# Fitting a nanobody to ribosomal protein bS16

How do you grip a surface that mixes oily side chains, charges of both signs and exposed backbone? Covering a nonpolar patch is usually rewarding, but every polar group taken away from water needs a new partner. That is the problem posed by this site on bS16, a small ribosomal subunit protein from Gammaproteobacteria.

Target sequence: MVKIRLSRGGAKGRPFYHIIVTDGRNARDGRNIERVGYFNPIAAGKDVRLELDTAKVKAWVEKGAQMTEKVKSLYKEANKKAA

Our starting binder, a nanobody of 122 residues: QVQLVESGGALVQPGGSLRLSCAASGFTDRFYDDRWYRQAPGKEREWVATISSIGRETAYEDSVKGRFTISRDDARNTVYLQMNSLKPEDTAVYYCAKQEFIFTPQGFYTSWGQGTQVTVSS

A model of the two together, with the target as the first chain:
């Protein structure tokens, strides 16, 4: 089962998330399928808060990938900004 | 290794326009942002504009909003800064930067160009 989810990439007190496509199993082998964006919840001024390749996300979902609830929310946000 | 080369800096009169270019090579990561900074003599380098890697998001420092536009040509791996209605206070060395989302003790990894001089003088 392929999932699209957040992966924490920041430091203590500095949250930052990659948005990644995974096979849905334990990632002990250490490989994500690919990165499709990022989310910076503490973005300010000069920073980009959300970047998501919505075309790639759509393509994965059409192939059966499941988005987590947070990713669904960010996907809607990214599409609204594009509209 | 990423290399950034700015061009397009010149001497212009107040009210004039310039387009700066930042050509990148050696870059392979898809997720970063591109930024322009500037540094006037005796001042700290200050942020001017940001464009996200896909180009969906932009941001501008307040004093340049409505006058400057950041854009990207992905086919040429080049970032632009269109500067209109230039003022003497815009005089500075302009630097492009790519901020990758690779965390270091100093923050996210940032590659810098060498800079291009913009002078706005009557």
């Amino acid at each position: 089962m392929v999932k699209i989810r957040l992966s924490r990439g920041g430091a203590k007190g500095r949250p930052f998330y990659h948005i990644i496509v995974t096979d849905g199993r334990n990632a002990r082998d250490g490989r994500n399928i690919e990165r499709v964006g990022y989310f910076n919840p503490i973005a300010a001024g000069k920073d980009v808060r959300l970047e998501l390749d919505t075309a790639k996300v759509k393509a994965w979902v059409e192939k059966g990938a499941q988005m987590t609830e947070k990713v669904k929310s960010l996907y809607k946000e990214a599409n609204k900004k594009a509209a | 290794q990423v290399q950034l080369v700015e061009s397009g800096g010149a001497l212009v009169q107040p009210g004039g326009s310039l387009r700066l270019s930042c050509a990148a090579s050696g870059f392979t990561d898809r997720f970063y942002d591109d930024r322009w900074y500037r540094q006037a003599p005796g001042k700290e380098r200050e942020w001017v504009a940001t464009i996200s890697s896909i180009g969906r998001e932009t941001a501008y420092e307040d004093s340049v909003k409505g006058r400057f536009t950041i854009s990207r040509d992905d086919a040429r791996n080049t970032v632009y800064l269109q500067m209109n209605s230039l003022k003497p206070e815009d005089t500075a060395v302009y630097y492009c930067a790519k901020q990758e989302f690779i965390f270091t003790p100093q923050g996210f990894y940032t590659s810098w160009g060498q800079g291009t001089q913009v002078t706005v003088s009557s």

All structures and effects on binding here are computed, and none has been tested by experiment. Residues are numbered sequentially along each chain, without an antibody numbering scheme. Each candidate is made from, and compared with, the current lead, meaning the best design so far.

## CDR3 and its neighbouring loops

Should we prioritize serine in place of the binder's Phe101? No, predicted binding falls. The phenylalanine rests against the target's Phe16 and Tyr38, and with serine the binder has no reliable placement. A small hydroxyl side chain is probably poor cover for those rings.

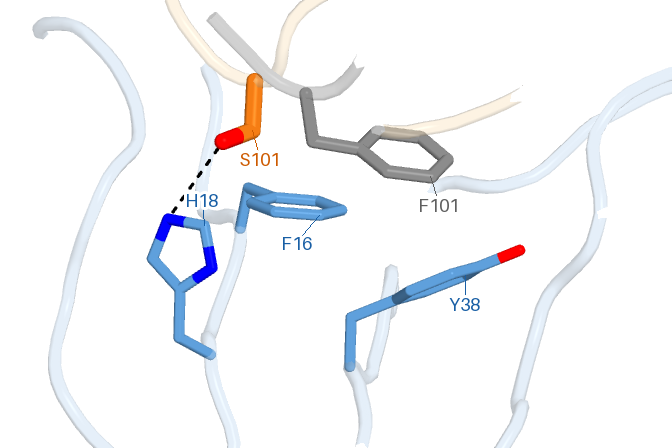
Serine (orange) in place of Phe101 (gray), with the target's Phe16, His18 and Tyr38 in blue. Throughout, dashed lines are the polar contacts of just the one model drawn; a bond that most other predictions lack is treated as absent in the text.

Is glycine in place of Gln106 positive, negative or null for affinity? Null, by prediction, so the lead stands. Neither residue keeps a steady hold on the target, so there seems little to lose.

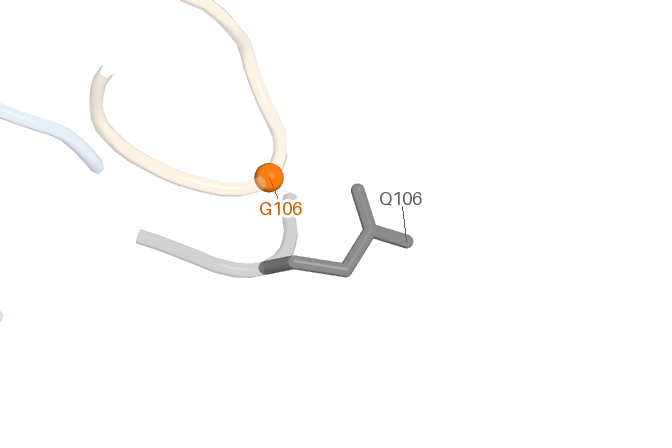
Glycine in place of Gln106, with no target residue near enough to draw.

With glutamine in place of Asp29 and histidine in place of Ile54, would the complex be more or less stable? Less stable, we expect. In the lead, Asp29 forms a salt bridge with target Arg35, while Ile54 lies against target Glu51 and Asp53, its backbone hydrogen-bonded to that glutamate. The candidate's pose is uncertain, and either swap could be responsible.

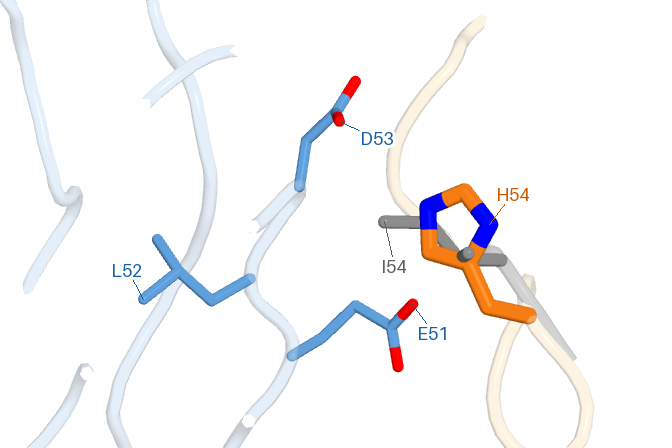
Histidine in place of Ile54, beside target Glu51, Leu52 and Asp53.

Is arginine in place of Phe103 worth pursuing? Not for binding, which is predicted to stay about level, so we keep phenylalanine. Packing against target Ala11 and Arg14 gives way to a hydrogen bond with target Ser7, while binder Glu57 leaves target Val48 and binder Phe108 leaves target Phe16. Gain and loss may cancel.

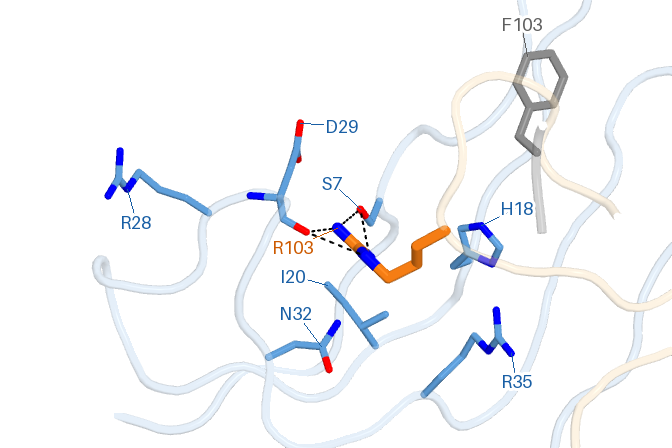
Arginine in place of Phe103, near target Ser7, His18 and Ile20.

## CDR2 and the strand around target Glu51

Does glutamate in place of Arg56, with valine in place of Phe103, favour binding or disfavour it? It disfavours it in the model. Arg56 donates a hydrogen bond to the backbone of target Ala78, which glutamate's side chain cannot do, and valine has less reach toward target Ala11 and Arg14. No dependable structure emerges, and we cannot divide the blame.

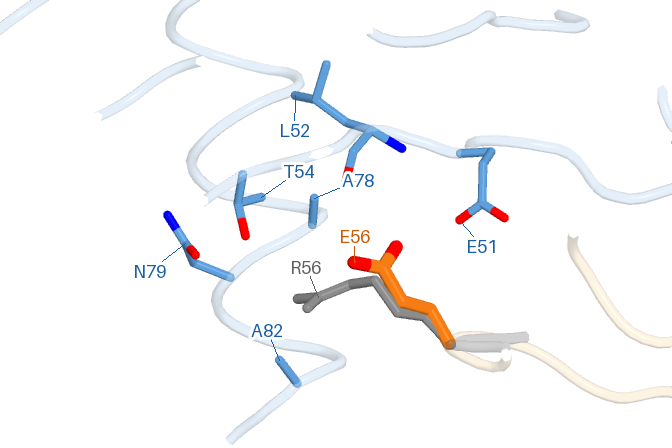
Glutamate in place of Arg56, near target Ala78 and Asn79.

Is binding preserved with isoleucine in place of Ser52? No, it is predicted to weaken. The serine sits against target Val48 and hydrogen-bonds to target Glu51. Isoleucine removes the hydroxyl and adds bulk, either of which might explain why this candidate finds no settled position.

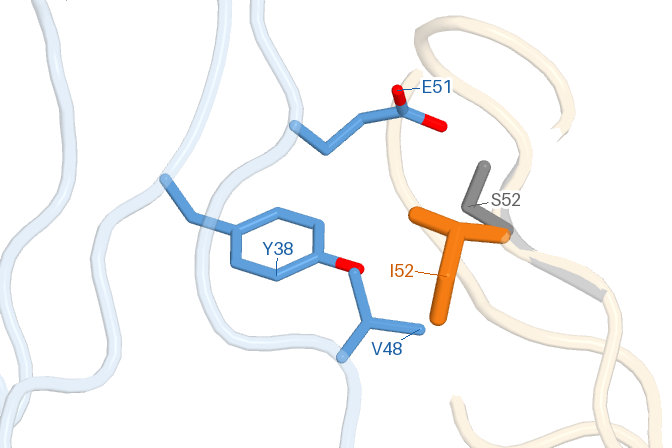
Isoleucine in place of Ser52, among target Tyr38, Val48 and Glu51.

Should asparagine in place of both Ser53 and Ile54 be a priority? No, computed binding drops. Both original residues bond to target Glu51 through their backbones, and Ser53 adds its hydroxyl. The new pose is doubtful, suggesting that polarity alone cannot maintain this arrangement.

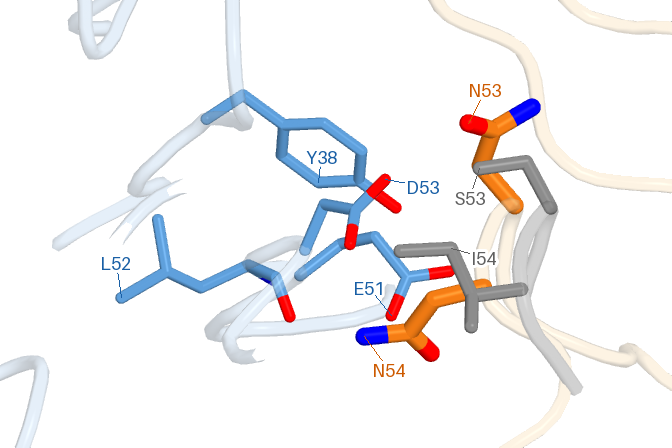
Asparagine in place of Ser53 and Ile54, beside target Glu51 and Asp53.

How would you rate alanine in place of Ser53 with tryptophan in place of Arg56? Negative for predicted affinity. Gone are the hydroxyl that meets target Glu51 and the arginine that reaches target Ala78. Either loss could matter, and the model leaves the new contacts unresolved.

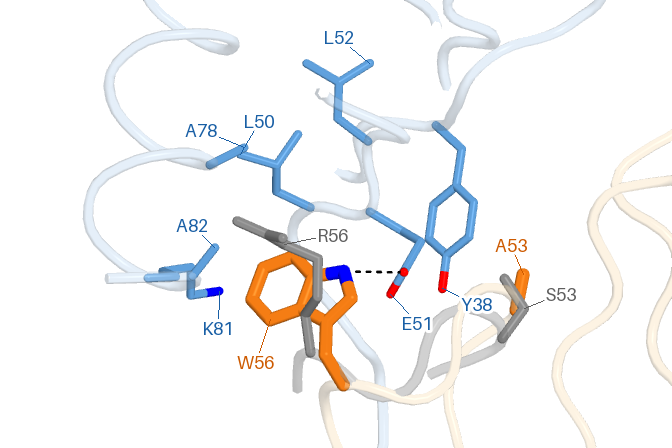
Alanine in place of Ser53 and tryptophan in place of Arg56, near target Glu51 and Ala78.

Would tyrosine in place of Ser53 and asparagine in place of Ile54 make the complex more or less stable? Less stable, as modelled, with no trustworthy pose. Tyrosine's hydroxyl probably sits too far out to reproduce serine's bond to target Glu51, though losing isoleucine's packing may also count.

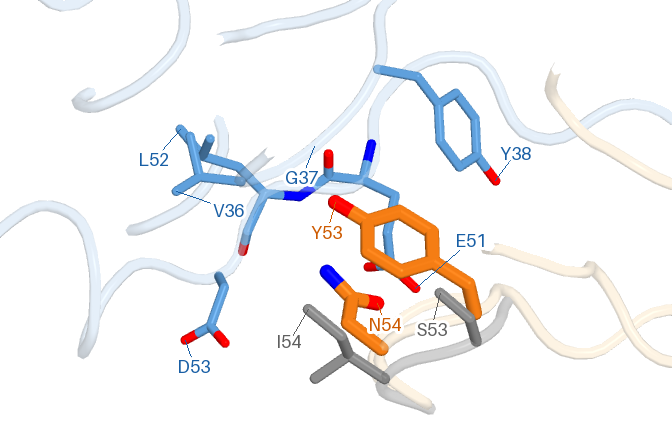
Tyrosine in place of Ser53 and asparagine in place of Ile54, near target Tyr38, Glu51 and Asp53.

Is glutamine in place of Arg56 worth following up? No, it is expected to bind worse. Glutamine could in principle replace the bond to target Ala78, but the binder's placement becomes unclear. Arginine's length or charge apparently helps this lead.

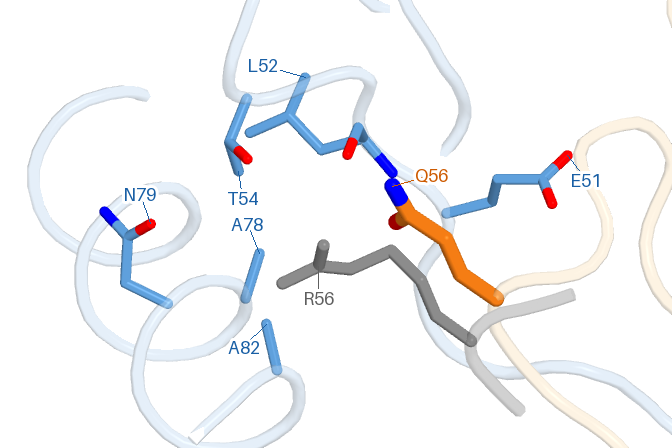
Glutamine in place of Arg56, near target Thr54, Ala78 and Asn79.

Does leucine in place of Gly55 favour or disfavour binding? It favours it, by prediction, and this candidate becomes the current lead. Glycine only grazes target Glu51. Leucine makes a backbone hydrogen bond to it and nestles among target Leu50, Glu51, Ala78 and Lys81, plausibly filling vacant space between strand and helix.

Other contacts shift too. Binder Asp33 now meets target Val48, Phe103 meets target His18, and the backbone of Phe101 bonds to target Arg35. Meanwhile Ile54 parts from target Asp53, Glu57 from target Val48, and Arg56 from target Ala78, so that last bond appears dispensable here.

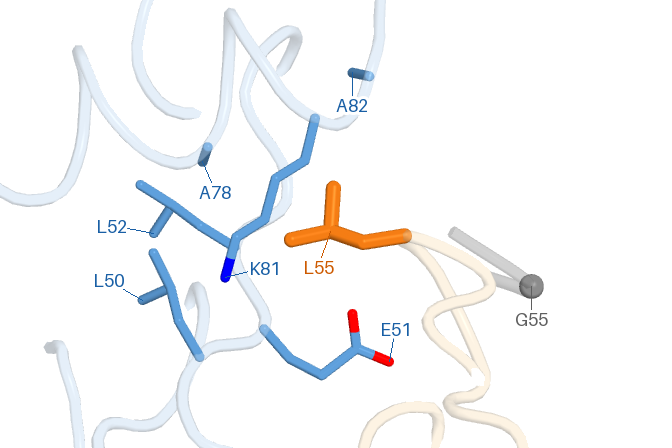
Leucine in place of Gly55, among target Leu50, Glu51, Ala78 and Lys81.

## The charged rim and the aromatic patch

Is binding preserved with serine in place of Arg30 and phenylalanine in place of Ser52? No, the predicted loss is large. In the current lead, Arg30 pairs with target Asp53, and Ser52 fits against target Val48 and Glu51. A missing salt bridge, a crowded ring or both could explain the lack of a convincing complex.

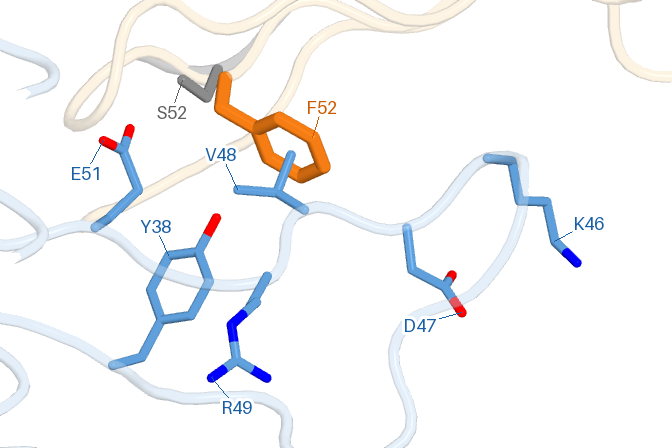
Phenylalanine in place of Ser52, near target Tyr38, Val48 and Glu51.

Should we prioritize phenylalanine in place of Asp33 with asparagine in place of Ser52? No, computed binding falls sharply. Both original residues touch target Val48, and both replacements are larger. Crowding is plausible, but there is no reliable structure to confirm it.

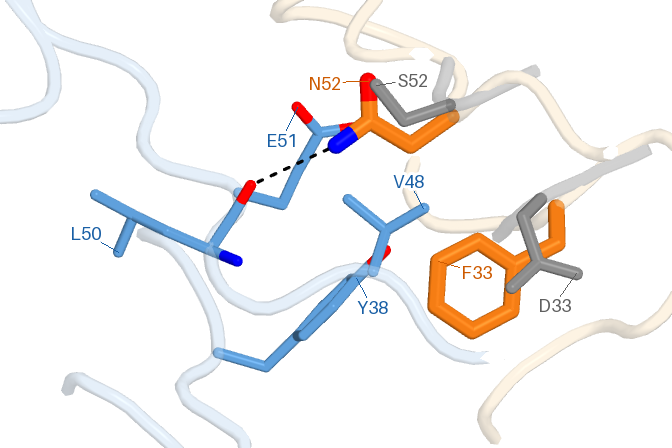
Phenylalanine in place of Asp33 and asparagine in place of Ser52, around target Val48 and Glu51.

How do isoleucine in place of Leu55 and methionine in place of Phe101 rate for affinity? Strongly negative in the prediction, which yields no clear pose. Isoleucine branches earlier than leucine and may fit poorly beside target Leu50 and Ala78, while flexible methionine may settle less well on target Phe16 and Tyr38. Whichever matters, staying hydrophobic is not enough.

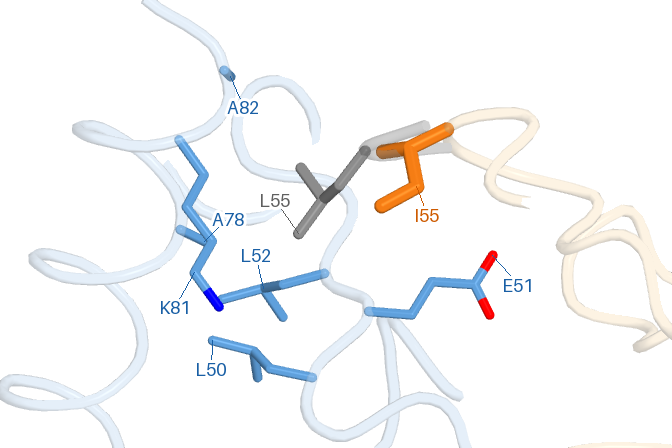
Isoleucine in place of Leu55, among target Leu50, Glu51 and Ala78.

With aspartate in place of the binder's Arg35, is the complex more or less stable? Far less stable, we predict. The arginine lies along target Lys46 and forms a salt bridge with target Asp47. Aspartate would turn that attraction into repulsion, a likely reason the binder cannot be placed securely.

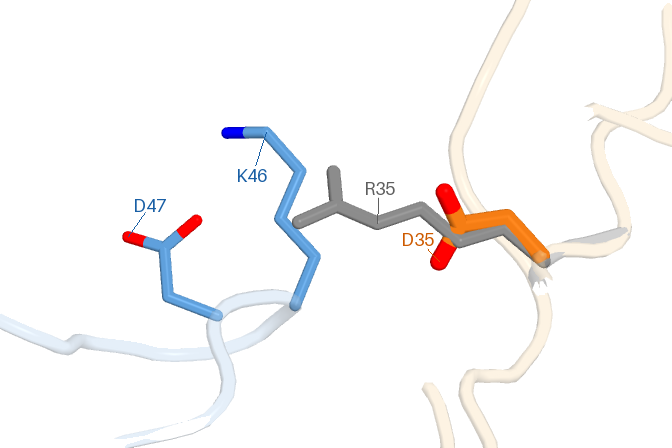
Aspartate in place of binder Arg35, beside target Lys46 and Asp47.

Is valine in place of Phe101 worth pursuing? Yes, it is predicted to bind better and takes the lead. Valine keeps the packing against target Phe16 and Tyr38 and the backbone bond to target Arg35. Binder Ile54 regains target Asp53, and binder Phe108 gains contact with target Phe16. A compact nonpolar group seems sufficient, and may let its neighbours settle closer.

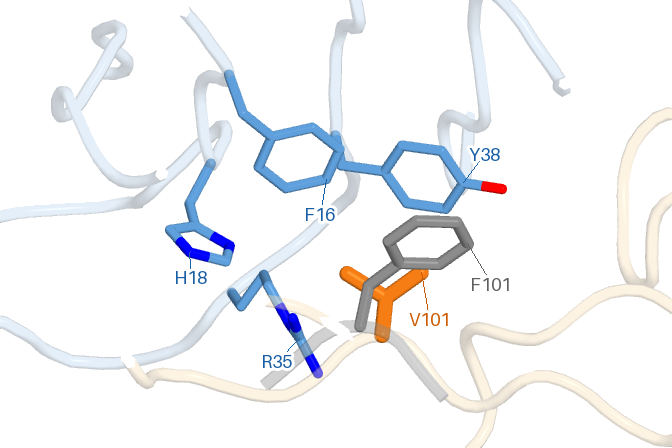
Valine in place of Phe101, with target Phe16, Arg35 and Tyr38.

## Along the backbones of CDR2 and CDR3

Does serine in place of Asp33, with glutamine in place of Leu55, favour binding or disfavour it? It favours it in the model, and both swaps enter the lead. Glutamine keeps the backbone bond to target Glu51 and trades leucine's packing for hydrogen bonds to the backbones of target Leu52 and Ala78. Ser33 only brushes target Val48, and binder Ser52 loses its packing against Glu51. The new bonds may repay those losses, but neither swap is tried alone.

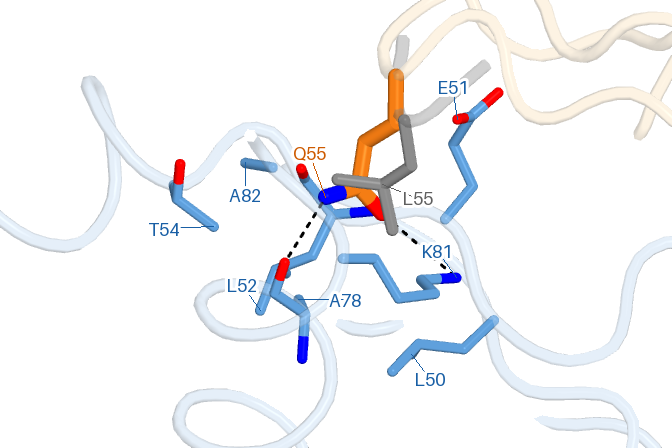
Glutamine in place of Leu55, among target Glu51, Leu52 and Ala78.

Is binding preserved with leucine in place of Ile102 and glycine in place of Gln106? Preserved and improved, by prediction, so both are carried forward. Ile102 merely skims target His18 and Arg35, whereas Leu102 bonds to His18 through its backbone. Position 106, previously free, now lightly touches target Gly9 and His18. Glycine alone makes little difference in the starting design, which points toward leucine, although the two may cooperate here.

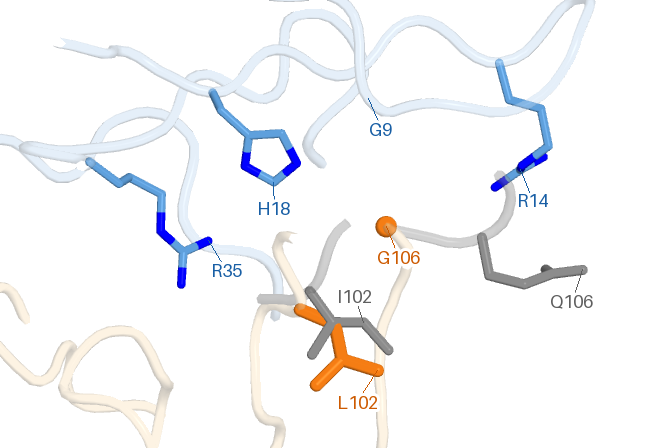
Leucine in place of Ile102 and glycine in place of Gln106, near target Gly9, His18 and Arg35.

Should we prioritize threonine in place of Val101 with glutamate in place of Leu102? No, predicted binding falls steeply, and the lead stands. Threonine touches target Phe16 and His18 but loses Tyr38 and the backbone bond to target Arg35, while glutamate holds nothing steadily. Binder Phe31 also leaves target Glu51, Gln55 loses its bond to target Leu52, and Phe103 leaves target Arg35. Added polarity at one or both positions seems to disturb the wider interface.

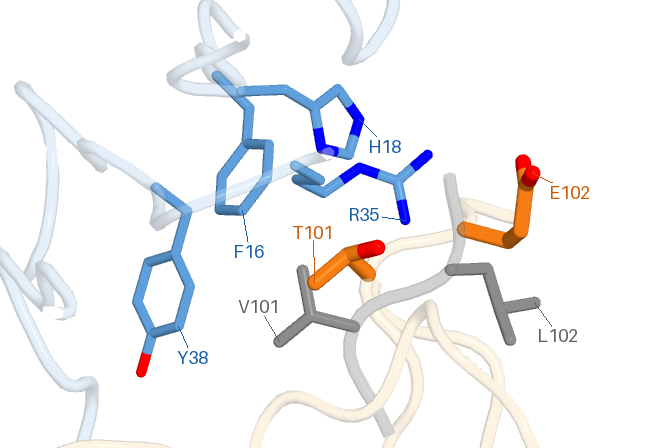
Threonine in place of Val101 and glutamate in place of Leu102, near target Phe16, His18 and Tyr38.

## The whole interface

The best design overall carries Ser33, Gln55, Val101, Leu102 and Gly106. Its interface is modelled with confidence, and it is predicted to bind far better than the start.

Its sequence: QVQLVESGGALVQPGGSLRLSCAASGFTDRFYSDRWYRQAPGKEREWVATISSIQRETAYEDSVKGRFTISRDDARNTVYLQMNSLKPEDTAVYYCAKQEVLFTPGGFYTSWGQGTQVTVSS

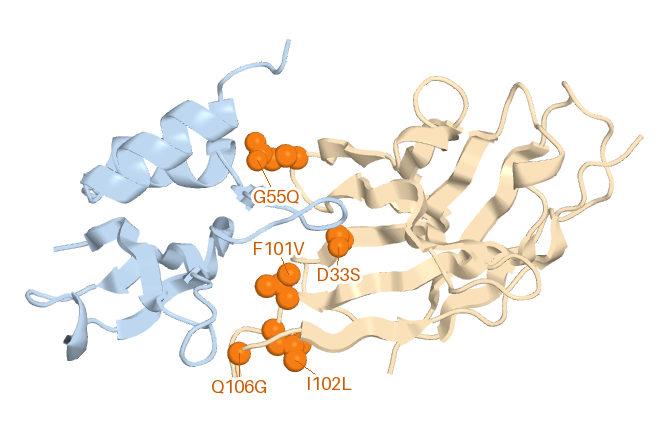
The final complex, with the target pale blue, the binder pale orange and side chains that differ from the start as orange spheres.

So what does this target want? The predictions favour a CDR2 that gathers hydrogen bonds around target Glu51, using small serines at 52 and 53 and the backbone from 53 to 55, with Ile54 supplying packing. Position 55 does well when it reaches toward target Ala78, as leucine or, in the best combination, glutamine alongside Ser33.

In CDR3 they favour nonpolar side chains: compact valine at 101 against target Phe16 and Tyr38, leucine at 102 with its backbone bonded to target His18, and phenylalanines at 103 and 108. Binder Phe31 covers the target strand from Arg35 to Tyr38, while binder Trp47 and Thr50 hold the loop at target Lys46. Around the rim, binder Asp29, Arg30 and Arg35 complement target Arg35, Asp53 and Asp47, respectively.

The predictions argue against bulk at binder position 52, a reversed charge at 35 and a small polar residue at 101. Less certainly, because those swaps come in pairs, they also discourage replacing Ser53 or Ile54 and putting an acid at 102.